The target was the MgsA AAA+ ATPase C-terminal domain-containing protein from Mycoplasmopsis.

Target sequence: MRGSDVDAALYYGALILKTGDYMGLFRRLTAATYEDVGLADPTLPMRVEAAFNAVERLGFPEAYLPLYYIIISVAIAPKSNTVYKAIQKVEPFIEQGNIYEIPKHLRDAHYKSASKLGDGLDYKYPHDFPNHWVKQEYLPKRIASKKFFEPDNNDSPSLLKYYNFIKNIKGDK

Starting minibinder: DDDDLADFTSEDIDVLDDMLEAVLVMSSLDSDGDDDDEDDEDLRERLRALPKRAQEKAKDSSNEFIKELVKEFGENIRERLSQ

All structures here were computed rather than measured, so every effect on binding is a prediction.

With L5V, A6E and L20F in place, the first mutant was predicted to bind worse than the starting design. In binder helix 2, Leu20 had rested on the target's Ala9, Tyr12, Ile16 and Arg28, and the larger Phe20 also reached Gly13, Leu25, Leu29 and Ile71. However, the binder's Asp17, Val23 and Leu24 each lost some packing. In helix 1, Val5 kept the contact with target Lys18, and Glu6 found no partner. The loss could not be assigned to any one mutation, and the starting sequence remained the working design.

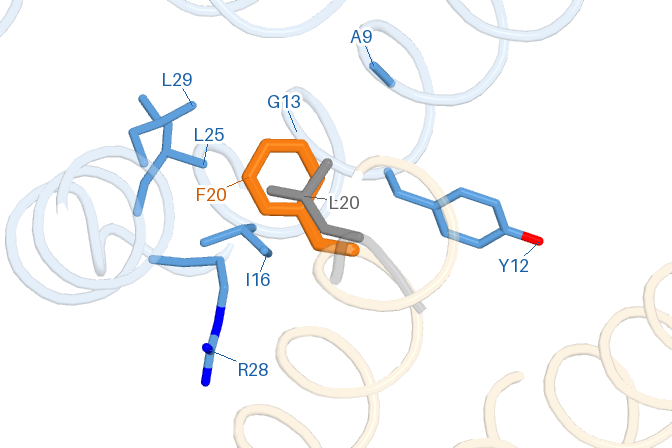
L20F among target Ala9, Tyr12, Ile16 and Leu25, with the old side chain gray, the new one orange and target residues blue. The close-ups each come from a single predicted structure, whose polar contacts are dashed; only those that persist from model to model count as bonds in the text.

In terms of predicted binding, S27L left the binder on par with the working design. Ser27, in helix 2, had touched target Met1 and hydrogen-bonded to Lys79, whereas leucine lay against Asp5 and Ala75. The binder's Leu24 shifted from target Val74 and Ala75 toward Arg28. Trading a polar bond for packing apparently came out even, and the mutation was not kept.

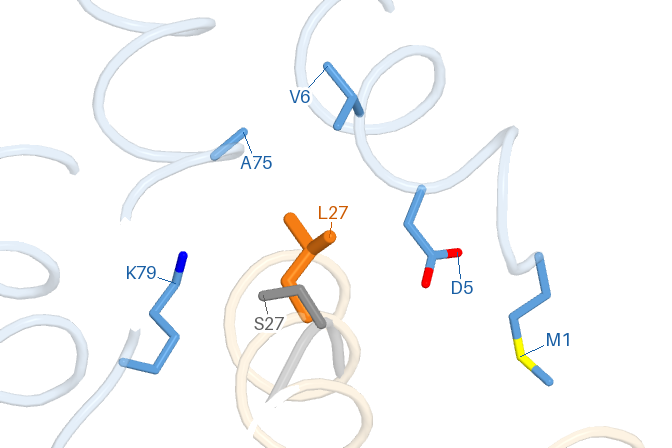
S27L with target Met1, Asp5, Ala75 and Lys79.

Modelling E21D, R46H and R80Q together gave severely impaired binding. The mutant could not be placed on the target with confidence, so its contacts were unknown. All three original residues had formed salt bridges to the target: Glu21 with Arg28, Arg46 with Glu35 and Asp36, and Arg80 with Asp5. Shortening the acid and replacing both arginines plausibly weakened anchors on three helices at once.

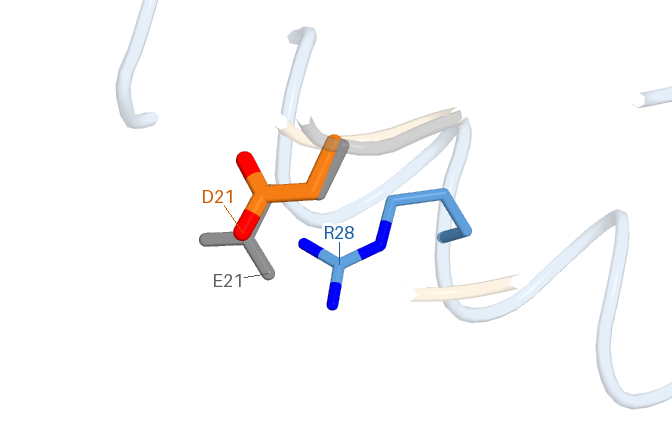
E21D beside target Arg28.

Bearing D39Y, the binder was expected to bind with about unchanged strength. Asp39, in helix 3, had paired with target Lys85 while sitting near the like-charged Asp152. Tyrosine gave up both the attraction and the repulsion and packed against target Asn81 and Tyr84. These effects may have cancelled, and the working design kept its aspartate.

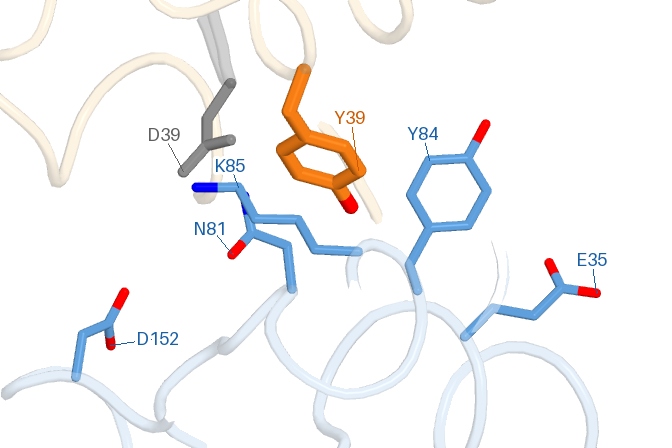
D39Y with target Asn81, Tyr84, Lys85 and Asp152.

With D17L, L20F and S27L in place, the binder was predicted to bind better. Leu17 lost the aspartate's salt bridge to target Arg28 but still packed against that residue, made a backbone hydrogen bond to it and added contacts with Ile16 and Gly24. The binder's Asp18 took up a salt bridge to the same arginine. Phe20 again reached target Gly13, Leu25, Leu29 and Ile71, while Leu27 covered Met1, Asp5 and Ala75.

Helix 2 thus presented a broader nonpolar face while still pairing with the target's charge, a likely reason for the gain. S27L had been neutral alone and L20F had appeared in a poorer mutant, but D17L was not isolated, so the credit belonged to the combination. All three were carried into the new working design.

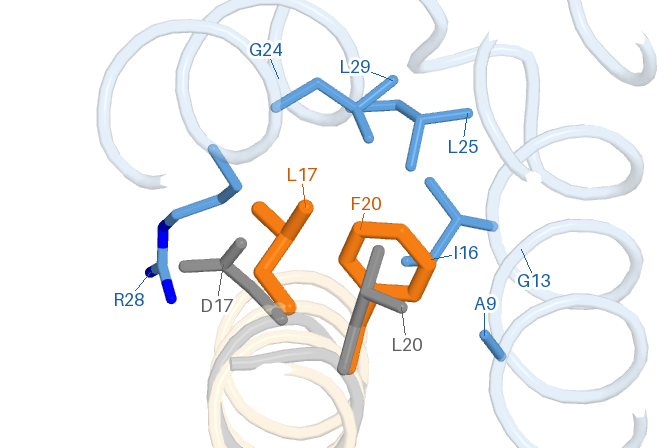
L20F and D17L with target Gly13, Ile16, Gly24, Leu25, Arg28 and Leu29.

For predicted binding, L69Y made the binder inferior to the working design. Leu69, in helix 4, had packed against target Tyr12. The new tyrosine instead hydrogen-bonded to target Tyr11 and lay against Tyr11 and Leu15, while the binder's Phe65 lost its own contact with Leu15. The added hydrogen bond apparently did not repay the disturbed nonpolar packing.

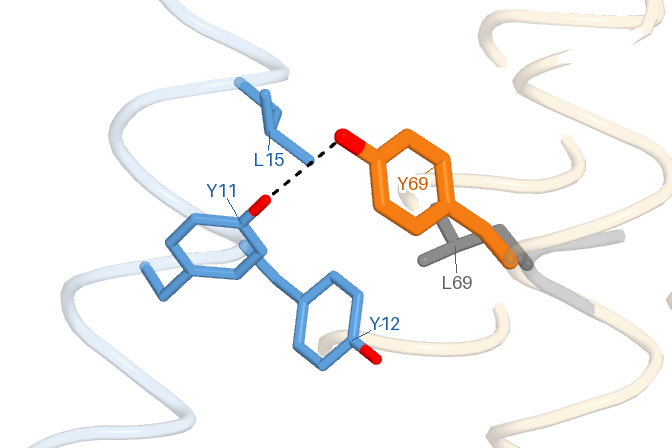
L69Y with target Tyr11, Tyr12 and Leu15.

The model indicated impaired binding for I13A, R53E and F73W together. Ile13, in helix 2, had touched target Thr19 and Asp21, but alanine reached only Thr19, and the binder's Asp14 now sat unfavorably near Asp21. Glu53 removed a like-charge approach to target Arg28 without forming a steady contact, and Trp73 packed against target Tyr12 as phenylalanine had. Thinner packing at position 13 was one possible cause, though the mutations were not separated.

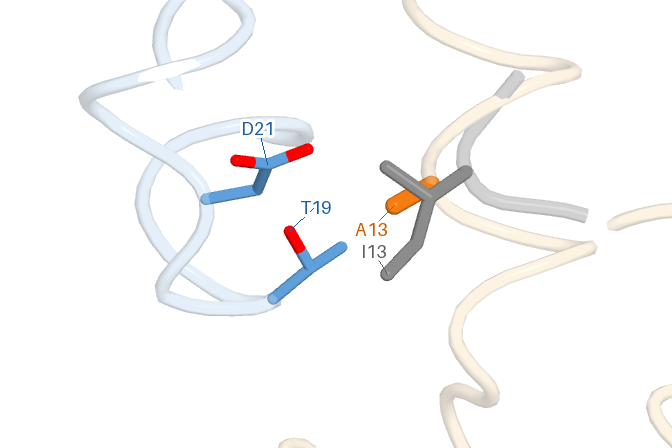
I13A with target Thr19 and Asp21.

Carrying D32A, the binder was predicted to bind about as strongly as before. Asp32, in the loop after helix 2, had only grazed target Asn154, and alanine made no lasting contact. A new salt bridge between binder Asp36 and target Lys85 brought no evident benefit, and the mutation was left out.

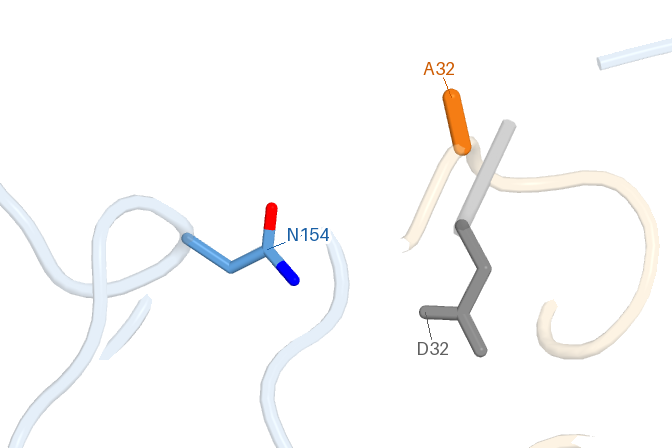
D32A near target Asn154.

With R46G in place, the mutant was expected to bind worse. Arg46 had reached from helix 3 to form salt bridges with target Glu35 and Asp36, and glycine lost both. New packing by the binder's Phe20 and Asp30 did not make up for it. This single mutation suggested that the acidic patch needed a positive partner, although glycine may also have loosened the helix.

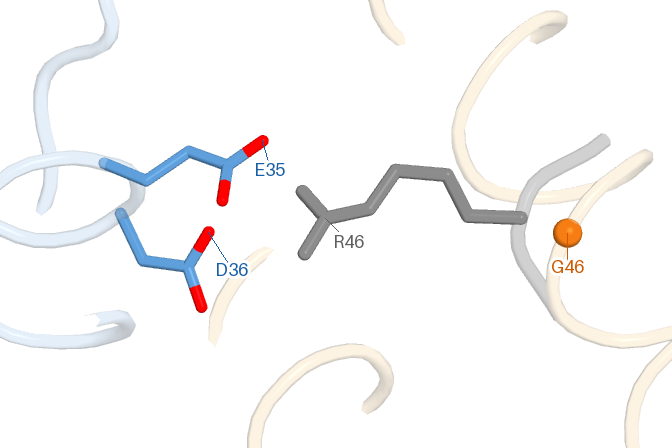
R46G with target Glu35 and Asp36.

As far as predicted binding went, A6E left the binder level with the working design and was not adopted. Neither side chain at this helix 1 position held a contact with the target. That made A6E a less likely cause of the first mutant's decline.

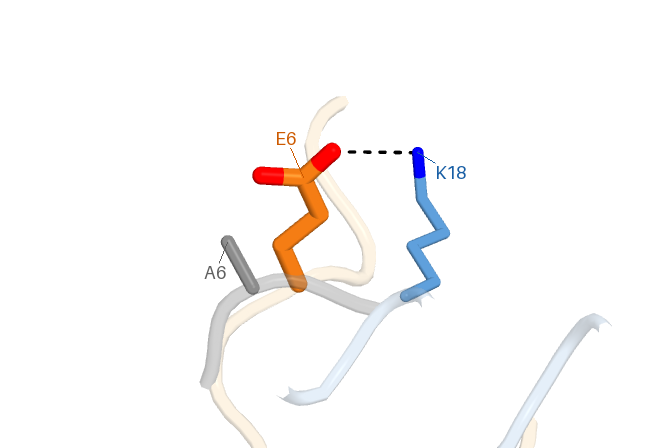
A6E with target Lys18.

For D42R, the model indicated improved binding. Asp42, in helix 3, had made no steady contact. Arginine formed a salt bridge with target Glu35 and both hydrogen-bonded to and packed against Tyr84. Its length and positive charge seemed well suited to an acid with an aromatic neighbor, and no existing contact was sacrificed. D42R joined the working design.

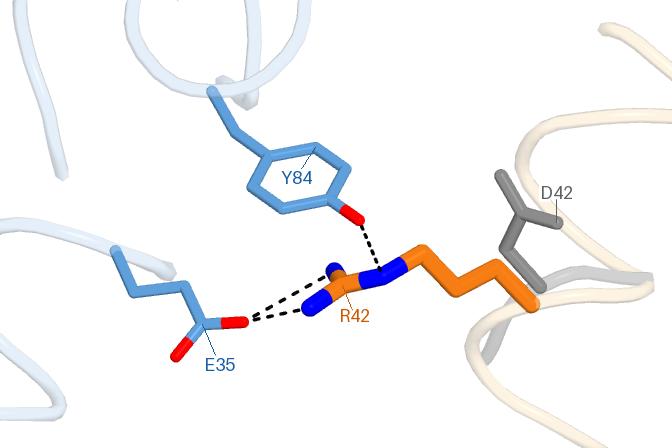
D42R with target Glu35 and Tyr84.

Bearing L5E, L17R and R53E, the binder was predicted to bind far less strongly. Arg17 gained a salt bridge to target Asp21, but came close to the positive Arg27 and lost the leucine's packing on Ile16 and Gly24 and its backbone bond to Arg28. The binder's Asp18 lost its bridge to Arg28, while Leu16 and Phe20 lost contact with target Ile16 and Ile71, respectively. Neither Glu5 nor Glu53 engaged the target. A charge disrupting the nonpolar face of helix 2 was the most visible explanation, though the glutamates may have contributed.

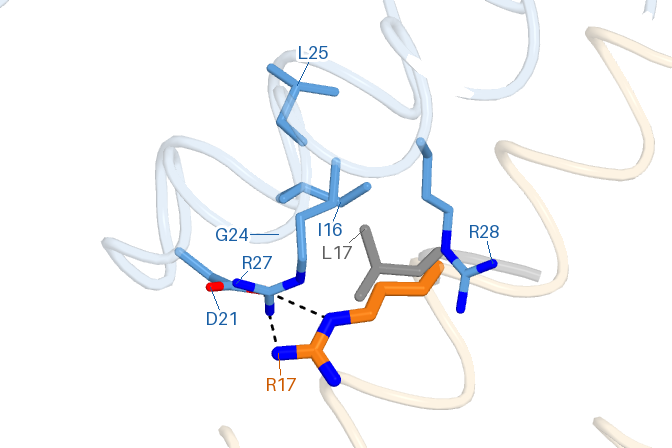
L17R with target Ile16, Asp21, Gly24, Arg27 and Arg28.

With L17I, E21Q and L69Q in place, predicted binding was worse. Ile17 preserved the leucine's packing but not its backbone hydrogen bond to target Arg28. Gln21 replaced a salt bridge to that arginine with a hydrogen bond and packing, and the bridge from binder Asp18 disappeared too. Gln69, like the earlier tyrosine, left target Tyr12 for Tyr11. Either the lost charge pairs or the lost Tyr12 packing could have outweighed the relief of repulsion between target Arg28 and the binder's Arg53 and Lys57.

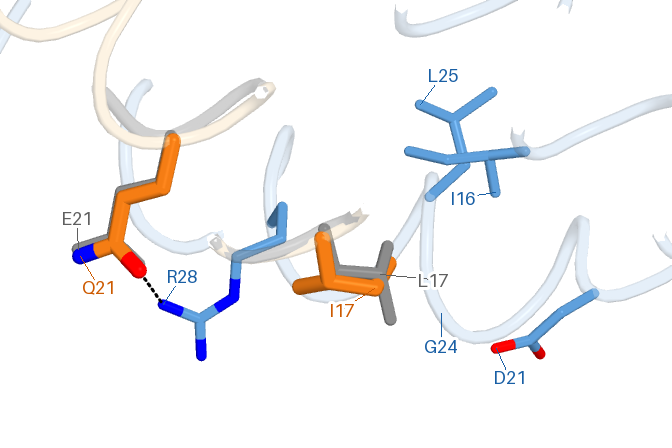
L17I and E21Q with target Ile16, Gly24 and Arg28.

In modelled binding, D34Y, D36W and R42W made the binder inferior to the working design. Trp42 still lay against target Tyr84, but lost the hydrogen bond to it and the salt bridge to Glu35. In the binder's loop, Tyr34 gained packing on target Lys79 and Asn154, while Trp36 found no steady partner. The added aromatic surface seemingly could not replace the arginine's polar bonds.

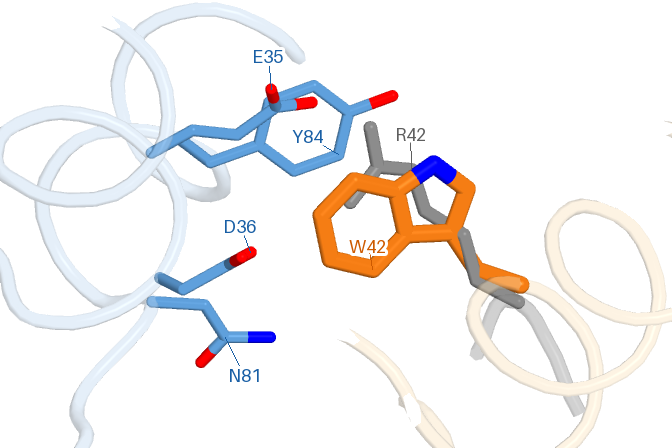
R42W with target Glu35, Asp36, Asn81 and Tyr84.

Modelling M19L, L24N and F65L gave impaired binding. Leu19 kept the methionine's contact with target Tyr12, and Asn24, like the leucine before it, only brushed the target, though it put a polar group beside Val74 and Ala75. In helix 4, Leu65 no longer reached target Leu15 as phenylalanine had. The binder's Arg42 also lost its hydrogen bond to target Tyr84, and binder Asp36 replaced Asp39 as the partner of target Lys85. No single cause could be picked out.

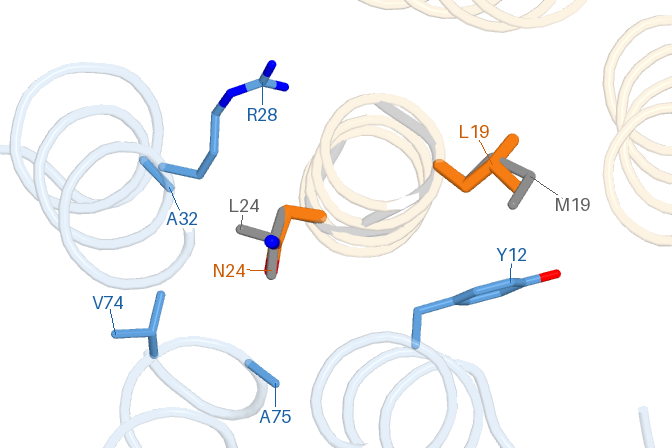
L24N and M19L with target Tyr12, Ala32, Val74 and Ala75.

Bearing D1S, D30N and R42H, the binder was expected to bind with roughly unchanged strength, and the working design stood. His42 kept the hydrogen bond and packing with target Tyr84 but lost the bridge to Glu35. Asn30 removed a like-charge approach to target Asp5, and position 1 stayed out of contact. Either the Tyr84 interaction supplied much of the value of position 42, or the relieved repulsion offset the missing bridge.

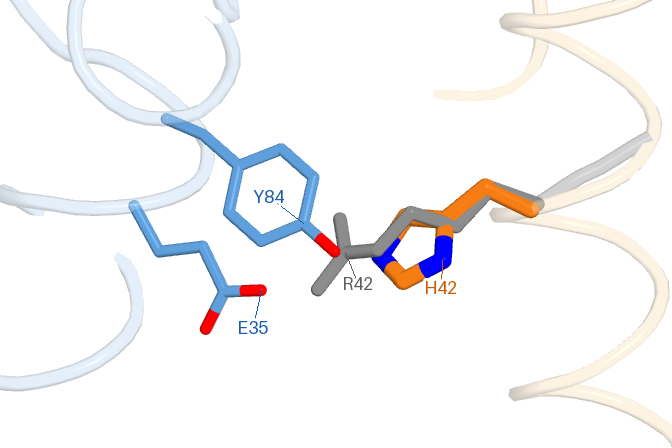
R42H with target Glu35 and Tyr84.

With S28A in place, predicted binding was about the same. Alanine retained the serine's packing against target Lys79 and added a contact with Asp36, while the binder's Leu24 settled against target Ala32. This helix 2 position seemed to accept either small side chain, and serine was retained.

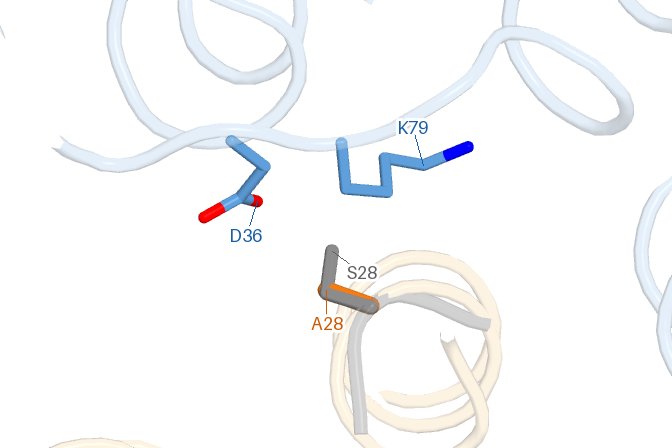
S28A with target Asp36 and Lys79.

In terms of predicted binding, E21F, V23L and F73L left the binder far below the working design. No reliable complex emerged, so only the old contacts offered clues. Glu21 had paired with target Arg28, Val23 had fitted against Ala8, Ala9 and Tyr12, and Phe73 had also packed against Tyr12. Losing the charge pair, crowding the valine's site or shrinking the aromatic residue could each have contributed.

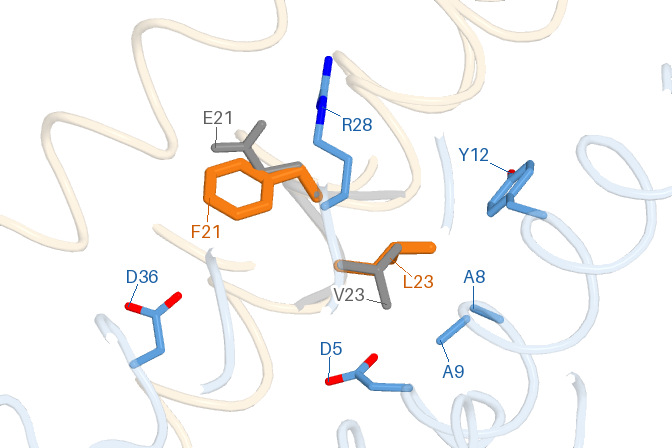
V23L and E21F with target Ala8, Ala9, Tyr12 and Arg28.

The best design overall carried D17L, L20F, S27L and D42R. It was predicted to bind far better than the starting design, with a confidently modelled interface.

Final sequence: DDDDLADFTSEDIDVLLDMFEAVLVMLSLDSDGDDDDEDDERLRERLRALPKRAQEKAKDSSNEFIKELVKEFGENIRERLSQ

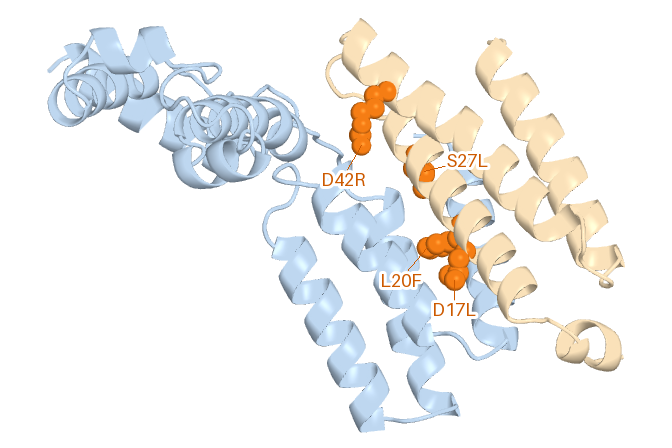
The final complex, with the target pale blue, the binder pale orange and side chains that differ from the start as orange spheres.

The predictions favored a continuous nonpolar face on binder helix 2. Phe20 lay at its center, among target Ala9, Tyr12, Gly13, Ile16, Leu25, Leu29 and Ile71, flanked by Ile13, Leu16, Leu17, Met19, Val23 and Leu27. The new residues at 17, 20 and 27 were supported as a set. Helix 4 extended this surface, with Phe65 on target Leu15 and Leu69 and Phe73 on target Tyr12.

Around that core, the predictions favored complementary charges: binder Asp18 and Glu21 for target Arg28, Arg46 for target Glu35 and Asp36, and Arg80 for target Asp5. Of these, only Arg46 was tested alone. Position 42 suited a side chain able to both pack against and hydrogen-bond to target Tyr84, with arginine also reaching Glu35. Binder positions 6, 28, 32 and 39 tolerated the single mutations tried.

The clearest changes to avoid were removing Arg46 and trading Leu69 for a polar residue that left target Tyr12. Evidence from combined mutations also argued against a positive charge at 17, replacing Glu21, or shrinking Ile13 or Phe65. Extra contacts were often predicted to bring no gain when they came at the cost of existing packing or charge pairs.